Mutating a nanobody against proteasome assembly chaperone 3

The target is proteasome assembly chaperone 3 from Chlamydomonadales, possibly a single domain of it.

Target sequence: MDLSLGFPVKTKLYSRSICGTPTDFSFSAYDDHLLLIITQLGTSGTVIAASTDTAFNSSTPTYSTSVLMGKRDEPLLTICARRIMEAAGQAGCMRPMIICLGLRSHTPDALREVCTAVGEDNLWS

Starting nanobody, numbered sequentially along the chain: QVQLVESGGGLVQVGGSLRLSCVVSGSISSLAVMGWYRQAPGKRREMVADIFSSGYTFYAGSVKGRFTISRDNAKKTSYLQMNNVKPEDTGVYYCRLDGDGDYWGQGTQVTVSS

Here is the predicted structure of the unmutated complex.
Amino acid sequence: MDLSLGFPVKTKLYSRSICGTPTDFSFSAYDDHLLLIITQLGTSGTVIAASTDTAFNSSTPTYSTSVLMGKRDEPLLTICARRIMEAAGQAGCMRPMIICLGLRSHTPDALREVCTAVGEDNLWS
Amino acid sequence: QVQLVESGGGLVQVGGSLRLSCVVSGSISSLAVMGWYRQAPGKRREMVADIFSSGYTFYAGSVKGRFTISRDNAKKTSYLQMNNVKPEDTGVYYCRLDGDGDYWGQGTQVTVSS
């Protein structure tokens, strides 16, 4: 118990512009889950749990999301979280993820740029 | 219960055209994204095109300018118009419905021959 509490967490911190707005990215990899925080100044985040659904079907996995905190009627945020989980799964990372998305605008452009940034940064390696 | 059925795949010559259709049975969220993906043998499934309920579209760089995605909400159908096809467009094409849930079709084969 106490021996595991001091273990280093793999963490990546950086900033990018998403649709012209400065956006902070924080990724932390724990033994049993991943934490990804993507926030813009002046936003209240939506916290979404994401996971890979099927253990026996490796050819066509699906990805589930559940809003833990925040607005529940924002389907573009749920889609964004699913696409992020999918990118991790395709890279071989099967740990569930907690994703906090605090974006000023919930638009297709913002979803695309966030997903592109996450994919280019190869956070799971 | 949501089901997606692709059609329109087949053999097409380099430089030719082919149109894929995907019909959705069941309820569609008003904000759902309809998309097309493809998978060549030995490669990962890759995004080809997305179309949002607003009409906004997004394309993979390799198909931009050659492929067009559209949707008919009354018919619960998405279309992928493939023009000026290349050998690297060969693969199994899957439609996707992404919204409250995540749904995939069974795939339709597209083969580009020289």
């Amino acid at each position: 118990m106490d021996l595991s509490l001091g273990f280093p967490v793999k963490t990546k911190l950086y900033s990018r512009s998403i649709c012209g707005t400065p956006t902070d990215f924080s990724f932390s990899a724990y033994d049993d889950h991943l934490l990804l925080i993507i926030t813009q100044l002046g936003t209240s985040g939506t916290v979404i749990a994401a996971s890979t659904d099927t253990a026996f079907n490796s050819s066509t996995p699906t990805y589930s999301t559940s809003v833990l905190m925040g607005k529940r009627d924002e389907p573009l945020l749920t889609i964004c979280a699913r696409r992020i989980m999918e990118a991790a799964g395709q890279a071989g990372c099967m740990r569930p993820m907690i994703i906090c998305l605090g974006l000023r605008s919930h638009t297709p452009d913002a979803l695309r740029e966030v997903c592109t940034a996450v994919g280019e940064d190869n956070l799971w390696s | 219960q949501v089901q997606l059925v692709e059609s329109g795949g087949g053999l097409v010559q380099v430089g030719g055209s082919l149109r894929l259709s995907c019909v959705v049975s069941g309820s569609i969220s008003s904000l759902a994204v309809m998309g097309w993906y493809r998978q060549a043998p030995g490669k990962r499934r890759e995004m080809v095109a997305d179309i949002f309920s607003s009409g906004y579209t997004f394309y993979a760089g390799s198909v931009k300018g050659r492929f067009t995605i559209s949707r008919d909400n009354a018919k619960k159908t998405s279309y992928l118009q493939m023009n000026n096809v290349k050998p690297e467009d060969t693969g199994v094409y899957y439609c996707r419905l992404d919204g409250d849930g995540d749904y995939w079709g069974q795939g339709t084969q597209v083969t580009v021959s020289s």

Every structure and every effect reported here comes from computation rather than measurement.

Q: Trial 1 makes F52A in CDR2 and D98S in CDR3 of the starting design, the initial parent. Is predicted binding up, down or flat?

A: Far down. In the parent, Phe52 lies against the target's Leu76, Pro108 and Leu111, while Asp98 rests on target Ile79 and forms salt bridges with target Arg82 and Arg83. The mutations remove an aromatic ring and a negative charge together, and the variant has no reliable binding pose. This trial cannot divide the blame, and both are dropped.

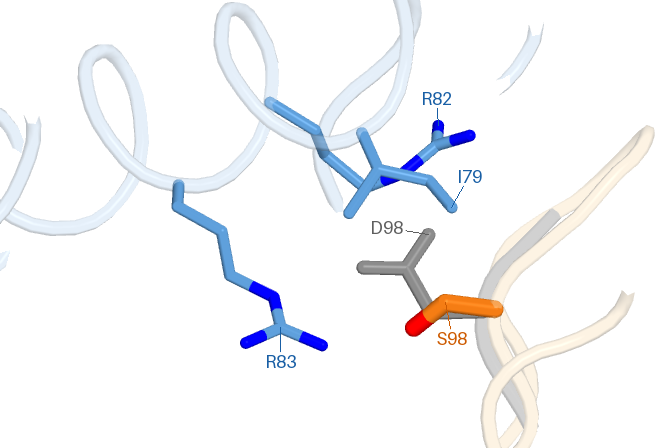
D98S laid onto the parent's pose, with the old side chain gray, the new one orange and target Ile79, Arg82 and Arg83 blue. Only one of the repeated predictions is pictured each time, with dashes for its possible hydrogen bonds; some don't hold up in repeat predictions, and the text doesn't count them.

Q: Trial 2 combines Y56A in CDR2 with D98N. What is the expected consequence for target engagement?

A: Probably much weaker engagement. Alanine lacks the ring that Tyr56 sets against target Pro108, and asparagine keeps the shape of Asp98 without its charge. No dependable pose emerges. The lost salt bridges are a plausible cause, though Y56A may contribute, and the parent stays.

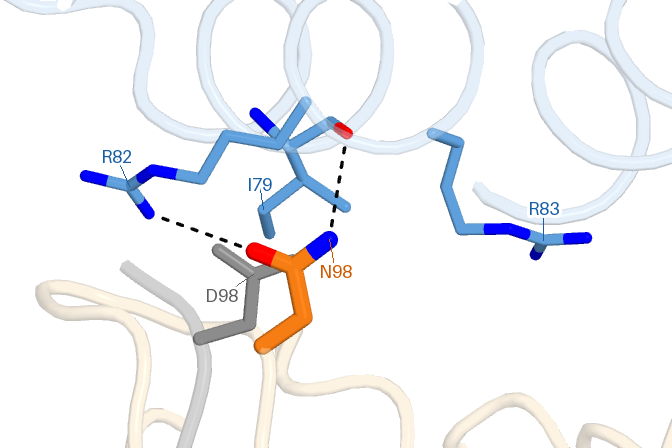
D98N beside target Ile79, Arg82 and Arg83.

Q: Trial 3 pairs F58N in CDR2 with D98F. Is this variant predicted to be a stronger or weaker binder than the parent?

A: Much weaker. The parent's Phe58 leans on target Arg112, and asparagine offers less surface for that. At position 98, a bulky neutral ring replaces the carboxylate that paired with two target arginines. Either change could hurt, and with the pose uncertain they cannot be told apart. Neither is kept.

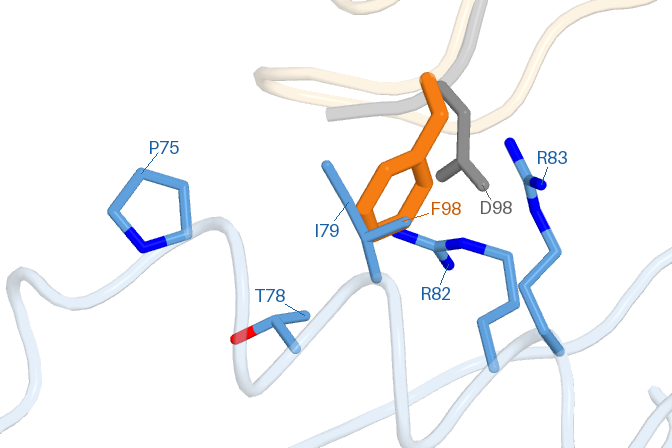
D98F laid onto the parent's pose, near target Ile79, Arg82 and Arg83.

Q: Trial 4 makes D98S alone. Going by predicted binding, keep or toss?

A: Toss; modelled binding worsens sharply. Serine is short and neutral, so it cannot reproduce the salt bridges from Asp98 to target Arg82 and Arg83, and a credible pose disappears. This mutation is enough by itself to give a drop like that of trial 1. Every replacement at 98 has removed the charge, which suggests that an acid is needed here.

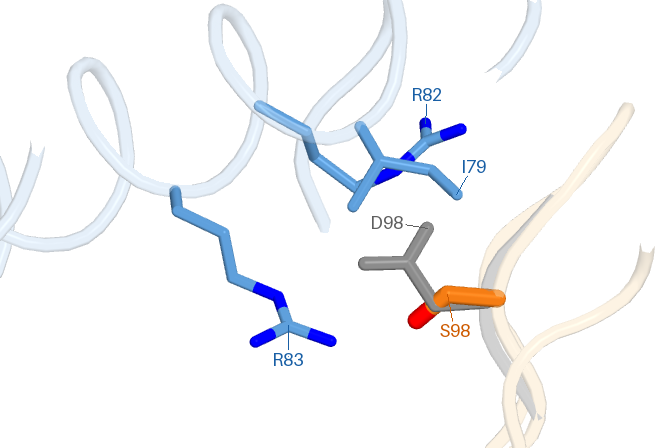
D98S laid onto the parent's pose, beside target Ile79, Arg82 and Arg83.

Q: Trial 5 makes D50N in CDR2. Does it do anything to predicted binding?

A: Yes, it weakens it greatly. The parent's Asp50 forms a second salt bridge to target Arg83. Asparagine is nearly the same size, yet the variant finds no convincing pose, so the charge is probably what matters. Asp50 stays.

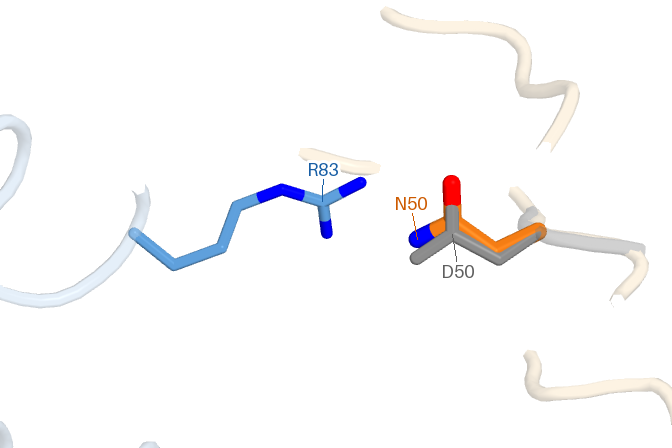
D50N laid onto the parent's pose, next to target Arg83.

Q: Trial 6 makes A32I in CDR1. Up, down or flat for computed binding?

A: Up. Ala32 has no consistent contact with the target, whereas Ile32 reaches Pro75 and Ile79, about a turn apart on a target helix. The larger branched side chain probably helps by covering this nonpolar surface. The A32I variant becomes the parent.

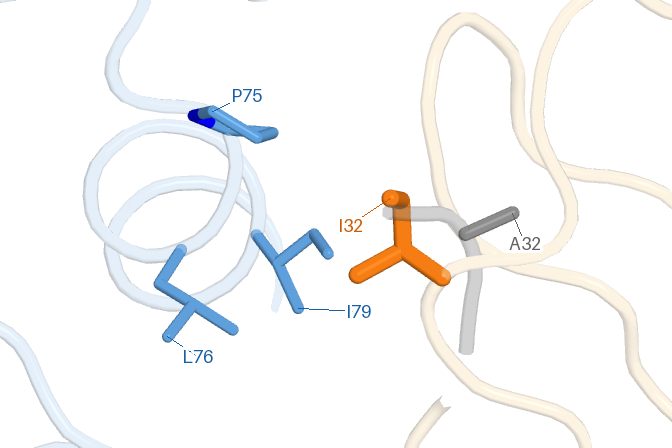
A32I with target Pro75, Leu76 and Ile79.

Q: Trial 7 makes G101E in CDR3. What do you predict for target engagement?

A: Probably no change in engagement. Gly101 only grazes target Arg82, and Glu101 does the same, forming no salt bridge despite its charge. The binder's Asp100 gains a backbone hydrogen bond to that arginine without evident benefit. An acid that is merely near a positive charge seems to add little, and the parent is unchanged.

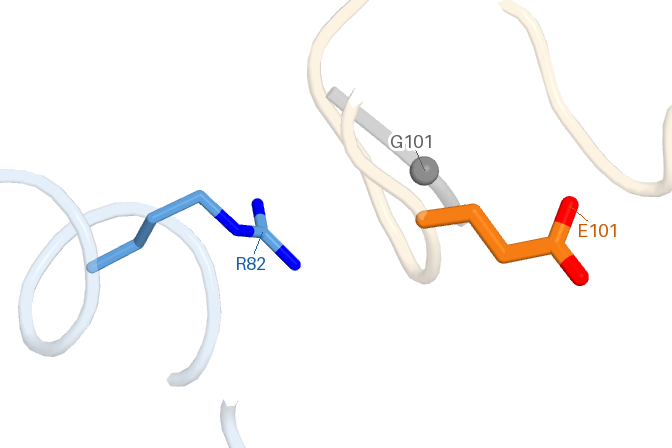
G101E near target Arg82.

Q: Trial 8 makes Y56H in CDR2. Is the variant expected to bind more strongly or more weakly than the parent?

A: More strongly. In this parent, Tyr56 touches target Pro108 and Asp109 and forms a hydrogen bond to the aspartate. The smaller His56 ring keeps only the Pro108 contact. The contacts do not explain the gain, but the hydrogen bond appears dispensable. Y56H joins A32I in the new parent.

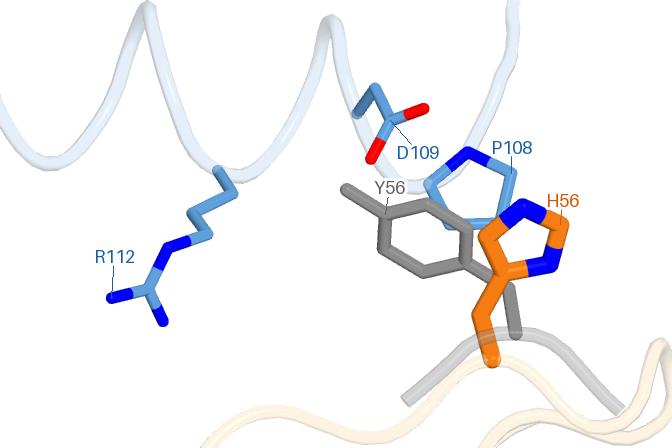
Y56H with target Pro108, Asp109 and Arg112.

Q: Trial 9 makes G101E again, now with His56 present. Keep or toss, as far as modelled binding goes?

A: Either; predicted binding is about the same. Like the glycine, Glu101 hardly meets target Arg82. The binder's Gly99 and Asp100 gain backbone hydrogen bonds to that arginine, while its Val33 loses contact with target Ile79. These shifts may cancel or may simply matter little. The parent keeps Gly101.

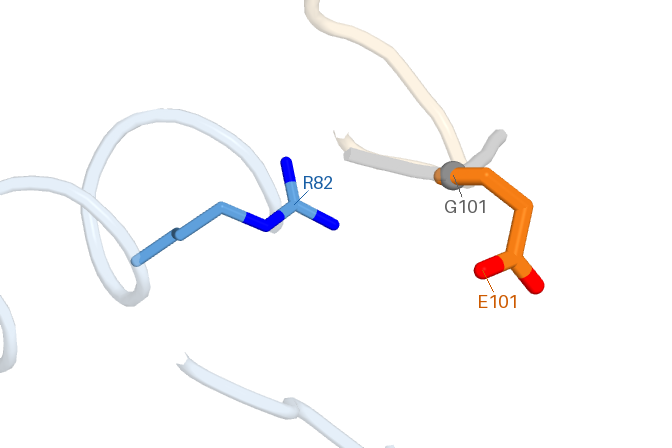
G101E in the His56 background, near target Arg82.

Q: Trial 10 makes R96E in CDR3. Does this affect expected binding at all?

A: Yes, it weakens it severely. The parent's Arg96 forms a salt bridge with target Glu86 but also lies against the like-charged target Arg83, so a reversal might look attractive. However, glutamate would face Glu86 with the same charge and add another acid to those already around Arg83. The variant has no trustworthy pose, which suggests that the Glu86 pairing outweighs the repulsion. Arg96 stays.

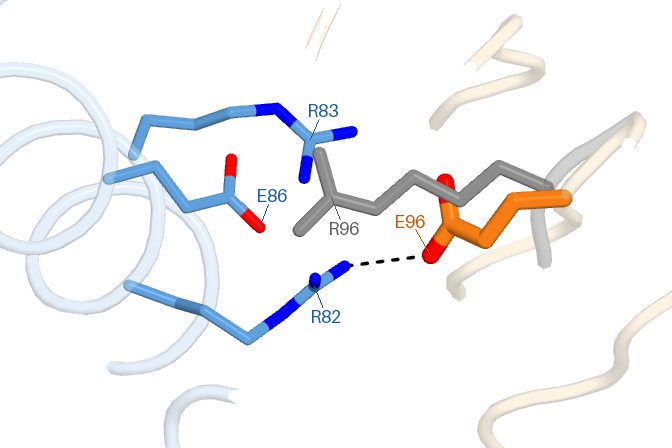
R96E with target Arg82, Arg83 and Glu86.

Q: Trial 11 makes F58D in CDR2. Does predicted binding go up, go down or stay flat?

A: It goes down. Phe58 covers target Pro108 and Arg112. Asp58 still touches Arg112 and gains a salt bridge with it, but gives up the proline. Elsewhere, the binder's Ile32 picks up target Leu76, and its Asp102 comes close to the like-charged target Glu86. A salt bridge that is probably exposed to water seems a poor trade for the ring's packing, so Phe58 is retained.

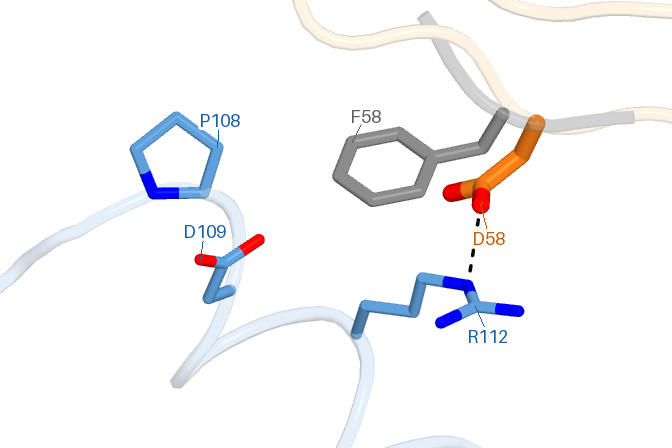
F58D with target Pro108, Asp109 and Arg112.

Q: Trial 12 makes G99D and D102L, both in CDR3. How is target engagement expected to respond?

A: Probably with stronger engagement. Gly99 only brushes target Ile79 and Arg82, whereas Asp99 makes a backbone hydrogen bond to Arg82. Position 102 switches partners: the aspartate lay against Arg82, and the leucine lies against Tyr63 on a target strand, a suitable surface for a nonpolar side chain. Some packing is lost, namely that of binder Val33, Arg96 and Asp98 on target Ile79, Arg83 and Arg82, respectively. Neither mutation is tested alone, so the credit belongs to the pair, and both enter the parent.

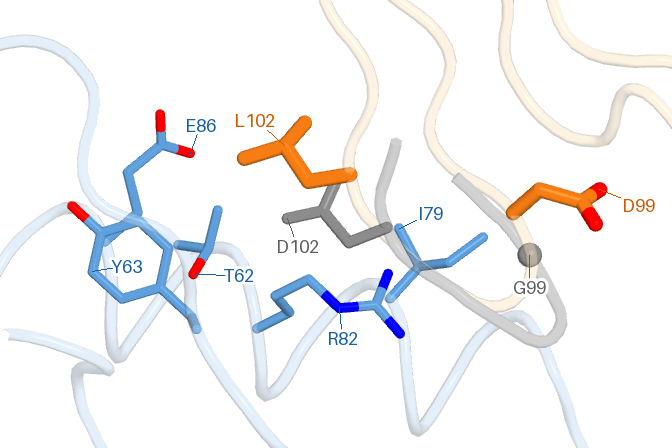
G99D and D102L with target Tyr63, Ile79, Arg82 and Glu86.

Q: Trial 13 makes D100G in CDR3. Is this a stronger or weaker predicted binder than the parent?

A: Far weaker. Asp100 scarcely touches target Arg82, and Gly100 even gains a backbone hydrogen bond to it, but the whole pose moves. The binder's framework residues Gln39 and Arg45 form hydrogen bonds to target Ser59 and Thr60, respectively. Meanwhile, its Phe52 leaves target Leu76, and its His56 and Phe58 leave target Pro108. Asp100 may support the loop's shape or its attraction to this positive surface despite little direct contact. It stays.

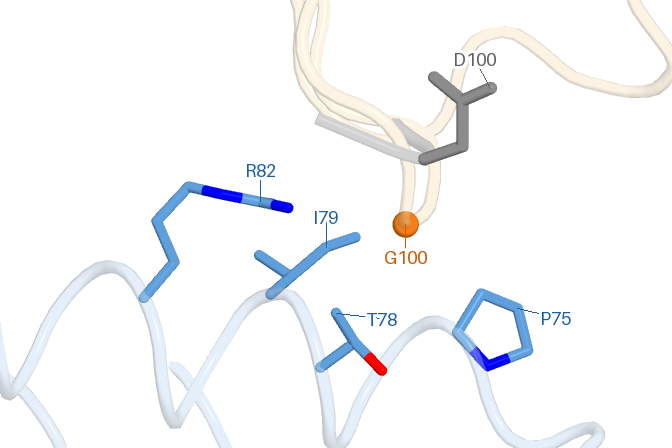
D100G with target Pro75, Thr78, Ile79 and Arg82.

Q: Trial 14 makes S54Q in CDR2. On computed binding, is it one to keep or toss?

A: Either; computed binding is essentially unaffected. Ser54 sits at the fringe of the interface near target Pro108, and the longer Gln54 makes no more of that contact. The backbone hydrogen bond from binder Asp100 to target Arg82 reappears, again without a gain. The parent keeps Ser54.

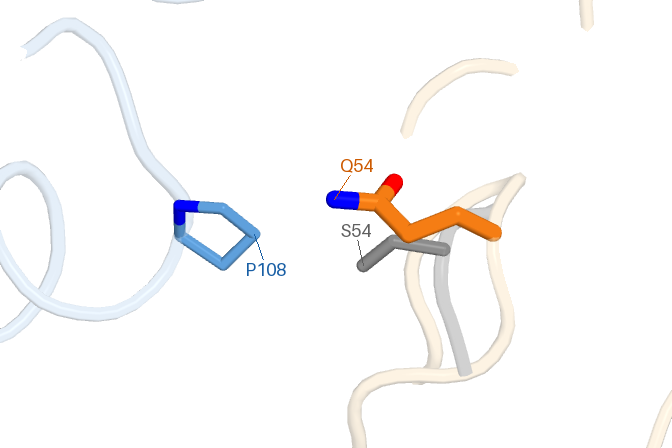
S54Q near target Pro108.

Q: Trial 15 makes D99W and D100Y in CDR3. Do they do anything to modelled binding?

A: Yes, they weaken it a great deal. Trp99 preserves the backbone hydrogen bond to target Arg82, and Tyr100 adds another while reaching target Pro75. Binder Asp98 regains a salt bridge with Arg82, and binder Arg45 forms a hydrogen bond to target Thr60. However, the binder's Leu102 moves from target Tyr63 to Arg82, and its Phe58 loses target Asp109. Trading two acids for bulky rings beside the target's arginines may outweigh the new contacts. Both mutations are discarded.

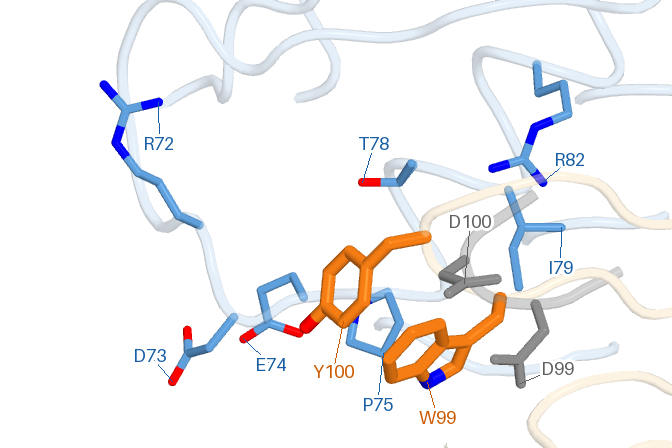
D99W and D100Y with target Pro75, Thr78, Ile79 and Arg82.

Q: Trial 16 makes D99Y and G101L in CDR3. Up, down or flat for expected binding?

A: Down. Tyr99 keeps the backbone hydrogen bond to target Arg82, and Leu101 stays as peripheral as the glycine. Binder Asp98 gains a salt bridge and Asp100 a backbone hydrogen bond, both to Arg82, so the contacts do not account for the decline. Lost charge at 99 or a less flexible loop at 101 could be responsible. The parent stands.

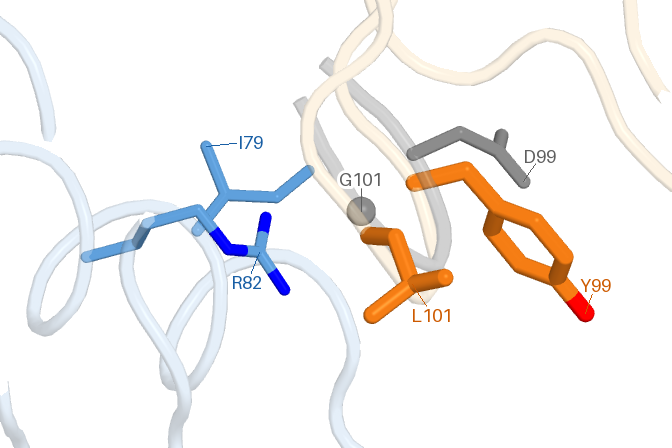
D99Y and G101L with target Ile79 and Arg82.

The best design overall is the trial 12 variant, carrying A32I, Y56H, G99D and D102L. It is predicted to bind far better than the starting design, with a confidently modelled interface.

Final sequence: QVQLVESGGGLVQVGGSLRLSCVVSGSISSLIVMGWYRQAPGKRREMVADIFSSGHTFYAGSVKGRFTISRDNAKKTSYLQMNNVKPEDTGVYYCRLDDDGLYWGQGTQVTVSS

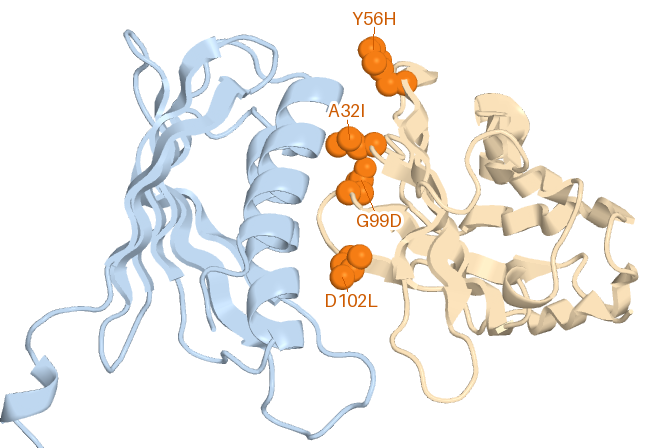
The final complex, with the target pale blue, the binder pale orange and the side chains that differ from the start shown as orange spheres.

Against this target, the predictions favor matching the charges along the helix that bears Arg82, Arg83 and Glu86. The binder's Asp50 and Asp98 pair with Arg83, its Arg96 pairs with Glu86, and its Asp99 makes a backbone hydrogen bond to Arg82. Asp100 is also worth keeping, although it makes little contact.

Around these charges, the predictions favor nonpolar and aromatic side chains. Binder Ile32 covers target Pro75 and Ile79, while binder Phe52, His56 and Phe58 surround target Pro108 and extend to its neighbors Leu76, Asp109, Leu111 and Arg112. Binder Leu102 meets target Tyr63, though its benefit is seen only together with Asp99. Framework Arg44 adds a hydrogen bond to the backbone of target Gln90, whose contribution is untested.

The predictions argue against removing the charge at binder position 50 or 98, reversing it at 96, trading the ring at 58 for an acid, placing glycine at 100, or making the bulky CDR3 pairs tried at 99 to 101. Glutamine at 54 and glutamate at 101 are tolerated, but bring no expected gain in binding.